Engineer: The target is a co-chaperone DjlA N-terminal domain-containing protein from Archangiaceae: MTPSAEDRFNTEIIKLLLQVAWSDRQLTHAEHLVIFGLGRSWNVPEADLQSLLGALKAGGPLPEPDLAILRTRPDDVLEAARALAVSDGSFADSEKALIDRIKGMLSIP

The starting binder is a nanobody, numbered sequentially rather than by an antibody scheme: QVQLVESGGGLVQVGGSLRLSCVVSGSSFNDRTMGWYRQAPGKRREMVADIYSNGDTDYAGSVKGRFTISRDNAKKTSYLQMNNVKPEDTGVYYCRLGRFEPYWGQGTQVTVSS

Here is the predicted structure of the unmutated complex.
Amino acid sequence: MTPSAEDRFNTEIIKLLLQVAWSDRQLTHAEHLVIFGLGRSWNVPEADLQSLLGALKAGGPLPEPDLAILRTRPDDVLEAARALAVSDGSFADSEKALIDRIKGMLSIP
Amino acid sequence: QVQLVESGGGLVQVGGSLRLSCVVSGSSFNDRTMGWYRQAPGKRREMVADIYSNGDTDYAGSVKGRFTISRDNAKKTSYLQMNNVKPEDTGVYYCRLGRFEPYWGQGTQVTVSS
């Protein structure tokens, strides 16, 4: 079965969230659980989640997110980022810092 | 508190037109996806139309060419213009703010009569 466009978009969001959380090659156990939990609640295909988890456990490299796809729906990407910031009280960056970083990556104001 | 209030529902004849409105309060509107969904009795709620913050739109195939979603950011309002309505358009219409962590309105009934 070919993944739907929605499935592809949702997987790329999880890749983006992992990249911003992995920026210093250090992902806490809590961040790990939150990001994959959000992926499941957002119906990211389980095969994609298991592949990303495998790469994470092997120490990288993590697949690069497709920013072109993510730029087509920036409000949905920012909504996902806000959900991460709210869900993970141990996240190192503030919500504003996380949002600003993602806006920079997506080249949006 | 975030609130979504739908209005404009009612009885409409086959082939007629109706305009639904959804006013949002208590949340940022301009950077959020808005949508209209509908539910007929005994069926699951289904997507009708989405409008993104950049103005792009997406429609269910069954309504494409007949319905138009729009937004007015100054009024924090989303609109669904329903033209050439059919009996299968009957149902409760819900507005939706956001996609992953959505807020829903209470719904407004649309009934298409012959």

Where do they meet?

Analyst: Every structure and binding outcome here is computed, not measured. The site is mostly helical, with acidic Asp75, Asp76 and Glu79 near hydrophobic Ile13 and Trp42. From the binder's CDR3 loop, Phe100 lies against target Asn10, Ile13, Trp42, Asp76, Glu79 and Ala80, while Arg99 forms a salt bridge with Asp76. Binder residues 99 to 101 make backbone hydrogen bonds to Glu79.

Engineer: What happens with binder swaps Arg32 to Ile, Arg99 to Lys, Phe100 to Asn and Glu101 to Asp?

Analyst: That candidate comes out behind in the prediction, with no reliable placement on the target. Losing the ring against Ile13 and Trp42 is a plausible cause, but the swaps cannot be separated.

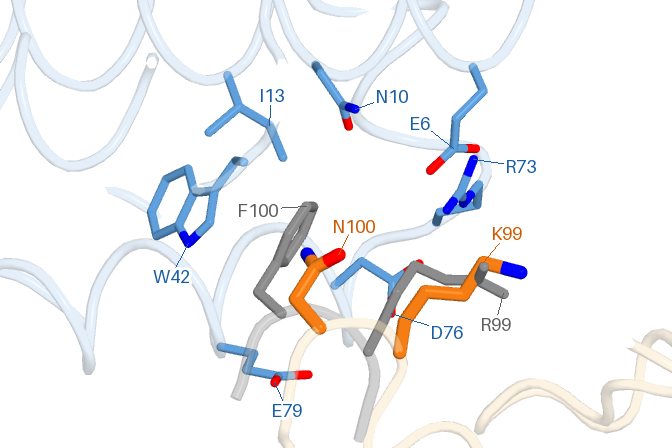
Phe100 to Asn and Arg99 to Lys are overlaid on the earlier pose, with old side chains gray, new ones orange and target residues, including Trp42 and Asp76, blue. Each close-up shows one of several predicted models, with close polar atoms joined by dashes; some don't hold up in repeat predictions, and the text doesn't count them.

Engineer: And Arg99 to Ile alone?

Analyst: It is predicted to bind worse, and its pose is uncertain. Isoleucine cannot replace the salt bridge to target Asp76, which may explain the drop.

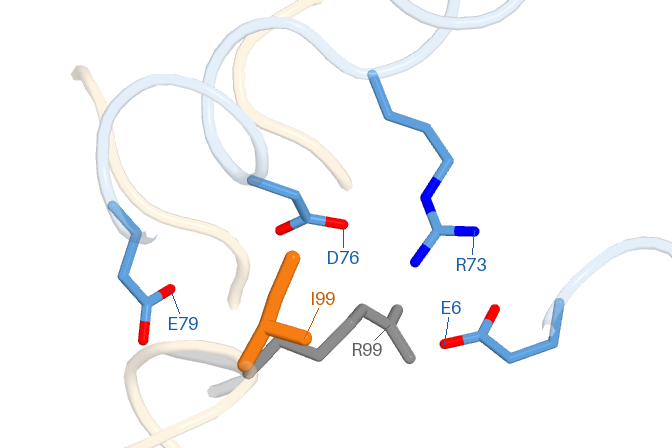
Arg99 to Ile is overlaid on the earlier pose near target Arg73 and Asp76.

Engineer: How about Thr33 to Tyr, Ser53 to Thr, Gly98 to Phe and Arg99 to Asp?

Analyst: The candidate underperforms in silico and has no dependable pose. In the reference, binder Thr33 and Ser53 hydrogen-bond to target Asp75. Added bulk could disturb those bonds, and Asp99 would face an acidic surface.

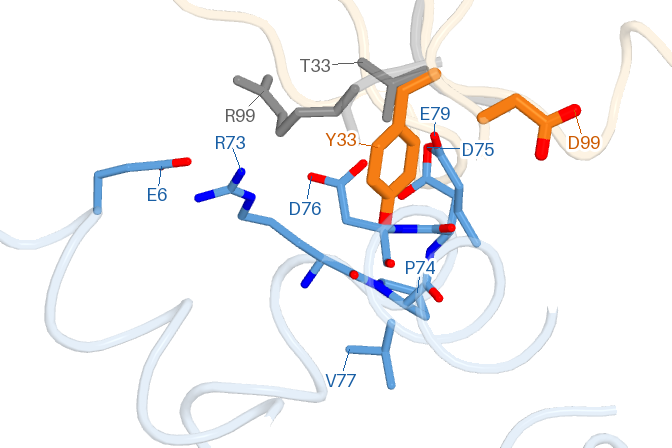
Thr33 to Tyr and Arg99 to Asp are overlaid on the earlier pose near target Asp75 and Asp76.

Engineer: What does Gly98 to Ala do?

Analyst: It makes binding less likely, by the model, and leaves the placement unresolved. Gly98 only grazes target Glu79, so contacts don't explain this. The loop may need a backbone shape that favors glycine.

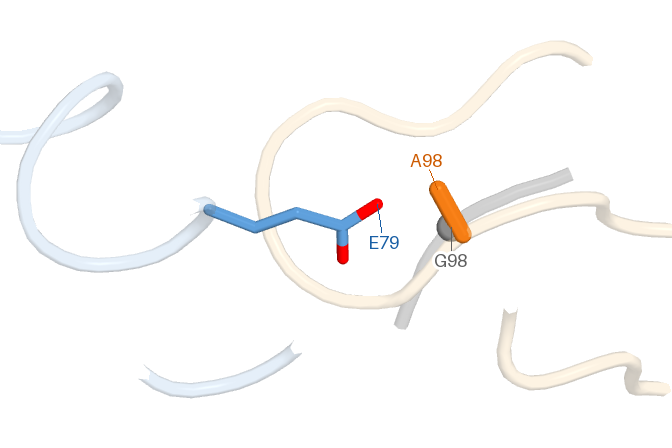
Gly98 to Ala appears beside target Glu79.

Engineer: And Arg99 to Gly?

Analyst: This falls behind the reference in the prediction, without a trustworthy pose. Glycine gives up the side chain that rests against target Arg73 and Asp76, and may also loosen the loop.

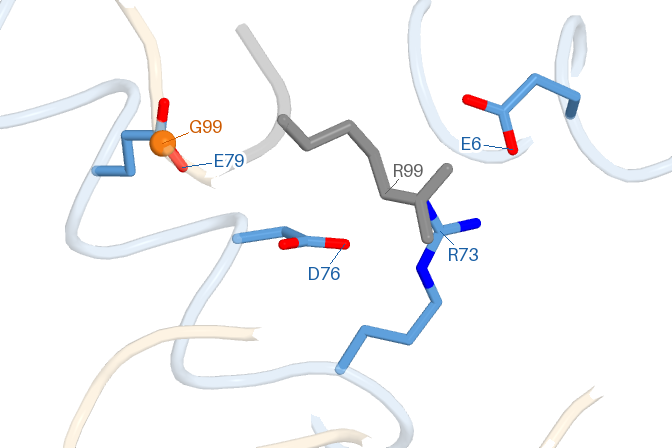
Arg99 to Gly is overlaid on the earlier pose near target Arg73 and Asp76.

Engineer: What about Phe100 to Tyr?

Analyst: It is predicted to bind far better and becomes the reference. The ring keeps its packing partners, while the residue gains a hydrogen bond to target Asn10 and a backbone hydrogen bond with Trp42. A hydroxyl-bearing ring seems to suit this partly polar patch.

Elsewhere, binder Asp31 now rests on target Asp75, and Ser53 loses its backbone bond there. Binder Arg99 leaves Asp76, and its salt bridge in this design is with target Glu6.

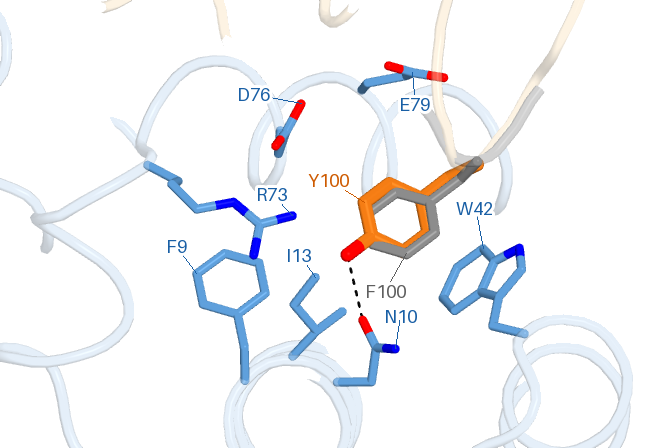
Phe100 to Tyr is shown among target Asn10, Ile13 and Trp42.

Engineer: With Tyr100 carried forward, how do Asp31 to Glu, Tyr52 to Phe, Asn54 to Ser and Tyr100 to Leu fare?

Analyst: Together they underperform in silico. The pose shifts, and Leu100 still touches target Trp42, Glu79 and Ala80 but loses Asn10, Ile13 and Asp76. Binder Glu31 gains salt bridges to target Arg82 and Lys103, apparently too little to compensate.

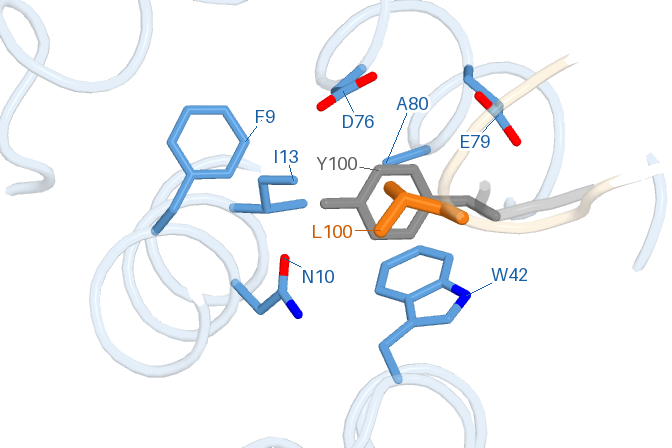
Tyr100 to Leu is shown with target Asn10, Ile13, Trp42 and Ala80.

Engineer: And Tyr100 to Asn by itself?

Analyst: By the model, it is far less likely to bind, and no convincing pose emerges. Asparagine can hydrogen-bond, but probably lacks the reach and surface to span target Asn10, Ile13 and Trp42.

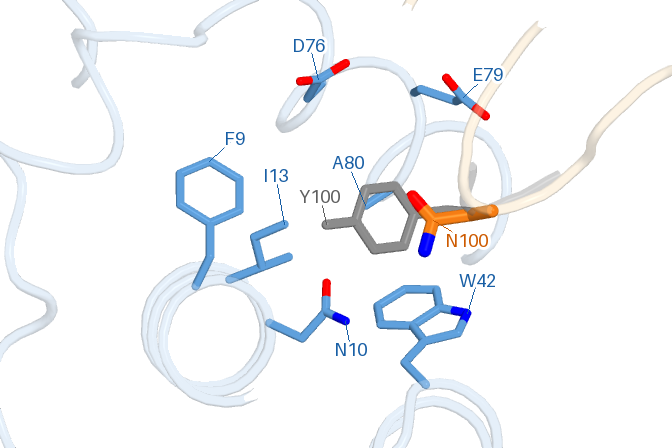
Tyr100 to Asn appears among target Asn10, Ile13 and Trp42.

Engineer: What comes of Gly98 to Arg?

Analyst: It comes out far behind in the prediction, with no settled placement. Target Glu79 is nearby, yet a positive charge doesn't help. As with alanine, limited room or backbone strain could be responsible.

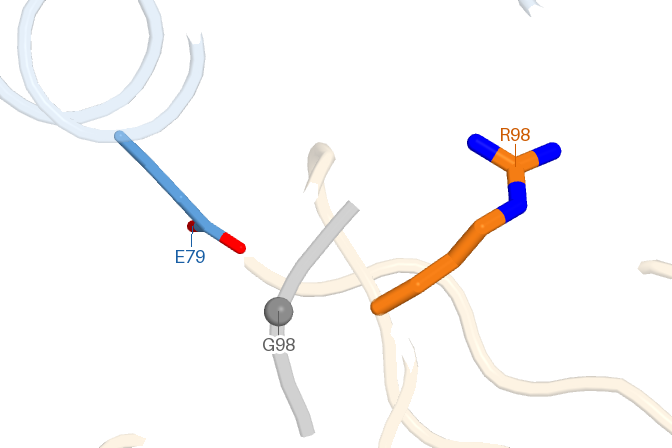
Gly98 to Arg appears beside target Glu79.

Engineer: How about Asp31 to Pro, Tyr52 to Phe, Arg99 to Gln and Tyr100 to Gly?

Analyst: Predicted binding is far worse, and the pose is unreliable. The candidate removes both the Tyr100 ring and the charge that pairs with target Glu6, though no single swap can be blamed.

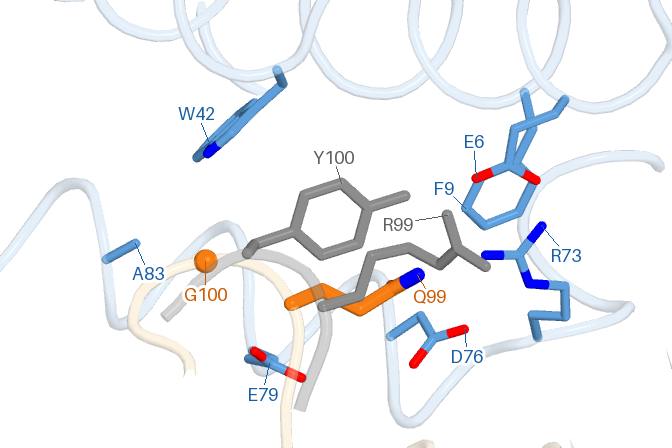
Tyr100 to Gly and Arg99 to Gln are overlaid on the earlier pose near target Glu6 and Trp42.

Engineer: And Tyr52 to Gln, Asn54 to His, Arg99 to His and Tyr100 to Ile?

Analyst: This set underperforms the reference in silico, despite new contacts. Binder Gln52 bonds to the backbone of target Asp75, His54 meets Pro74, and His99 hydrogen-bonds to Glu6, Asn10 and Arg73. Ile100 keeps much of the hydrophobic packing, but tyrosine's bond to Asn10 and arginine's salt bridge are gone, and these may matter more.

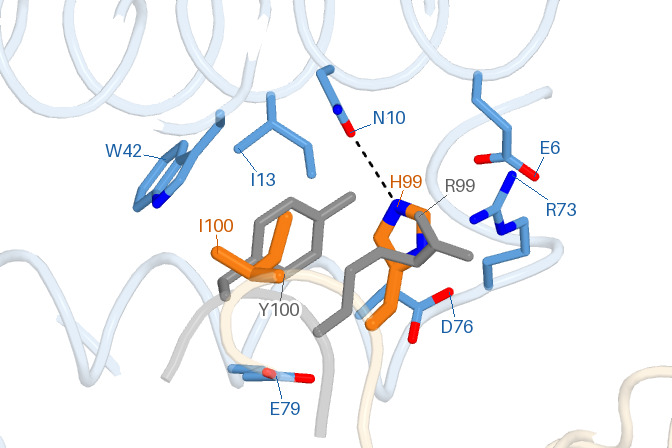
Tyr100 to Ile and Arg99 to His are shown with target Glu6, Asn10 and Trp42.

Engineer: What about Ser53 to Val, Gly98 to Tyr, Arg99 to Leu and Tyr100 to Asn?

Analyst: The model finds binding far less likely and cannot place the nanobody reliably. Asn100 alone already causes a large drop. Valine also cannot make serine's side-chain hydrogen bond to target Asp75, but its share of the loss is unknown.

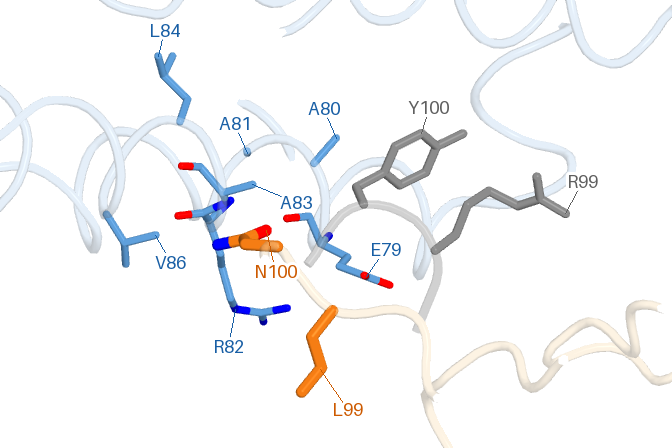
Tyr100 to Asn and Arg99 to Leu are overlaid on the earlier pose, with target Glu79, Ala80 and Ala83 drawn.

Engineer: How do Tyr52 to Phe, Asn54 to Tyr, Gly98 to Thr and Tyr100 to Phe compare?

Analyst: They land far behind in the prediction, with no clear pose. That fits the single swaps, where phenylalanine trails tyrosine at 100 and replacing Gly98 is costly.

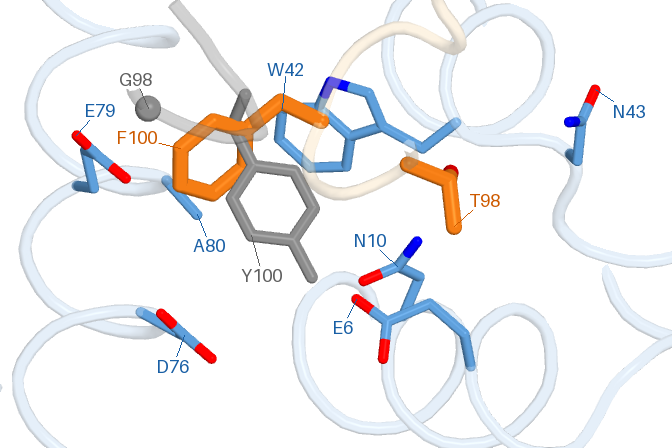
Tyr100 to Phe and Gly98 to Thr appear with target Asn10, Trp42 and Glu79.

Engineer: And Tyr100 to Met?

Analyst: It is predicted to bind worse. Methionine still lies against target Ile13 and Trp42 but loses Asn10 and Ala80, and binder Arg99 loses its bridge to Glu6. Binder Asp31 gains one to target Arg82. Hydrophobic packing seems to preserve a pose without matching tyrosine.

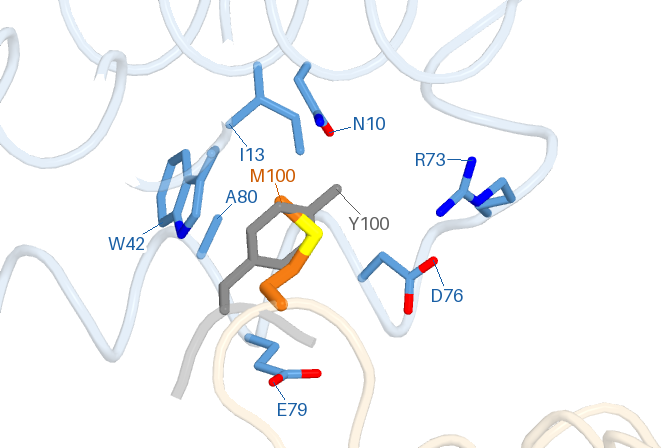
Tyr100 to Met is shown among target Asn10, Ile13 and Trp42.

Engineer: What about Asp31 to Thr, Tyr52 to Arg, Glu101 to Leu and Pro102 to Leu?

Analyst: This candidate outperforms in silico and becomes the reference. Leu101 keeps the backbone bond to target Glu79 and adds packing against Arg82, Ala83 and Val86. Thr31 rests on Asp75 as aspartate does, while Arg52 and Leu102 make no lasting contact. Binder Arg32 now meets target Glu79 and Tyr100 bonds to Arg73, though binder Thr33 and Ser53 lose hydrogen bonds.

The added hydrophobic contact and reduced negative charge near an acidic site are plausible reasons, but neither is isolated.

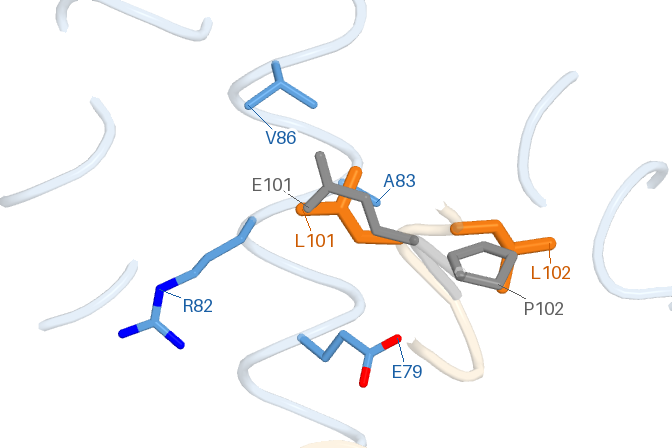
Glu101 to Leu and Pro102 to Leu appear with target Glu79, Arg82, Ala83 and Val86.

Engineer: On that reference, what does Arg99 to Asp do?

Analyst: It is predicted to bind far worse, with no credible pose. Arginine sits near target Arg73, a like charge, but pairs with Glu6. Aspartate forfeits that pairing and is probably repelled by the surrounding acids.

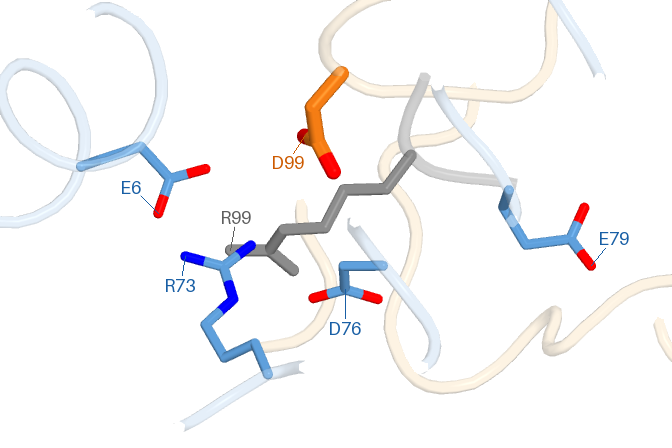
Arg99 to Asp is shown with target Glu6, Arg73, Asp76 and Glu79.

Engineer: Which design is best overall?

Analyst: The one carrying Thr31, Arg52, Tyr100, Leu101 and Leu102: QVQLVESGGGLVQVGGSLRLSCVVSGSSFNTRTMGWYRQAPGKRREMVADIRSNGDTDYAGSVKGRFTISRDNAKKTSYLQMNNVKPEDTGVYYCRLGRYLLYWGQGTQVTVSS

It comes out far ahead of the start in the prediction, with moderate confidence in its interface.

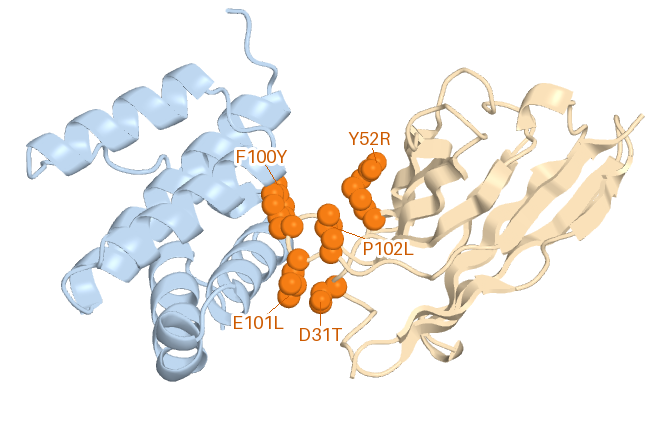
The final complex shows the target in pale blue and the binder in pale orange, with side chains that differ from the start as orange spheres.

Engineer: So what does this target want from a binder?

Analyst: The predictions favor a CDR3 whose residues 99 to 101 make backbone hydrogen bonds to target Glu79. At 100 they favor tyrosine, which packs against target Ile13 and Trp42 while hydrogen-bonding to Glu6, Asn10 and Arg73. They prefer arginine at 99, paired with a target acid, and glycine at 98. Leucine at 101 appears to suit target Ala83 and Val86, though its support comes only from combined swaps. Binder Thr31 and Arg32 add contacts with target Asp75 and Glu79.

They disfavor side chains at 98, neutral or acidic replacements at 99, and swaps at 100 that give up the ring or its hydroxyl.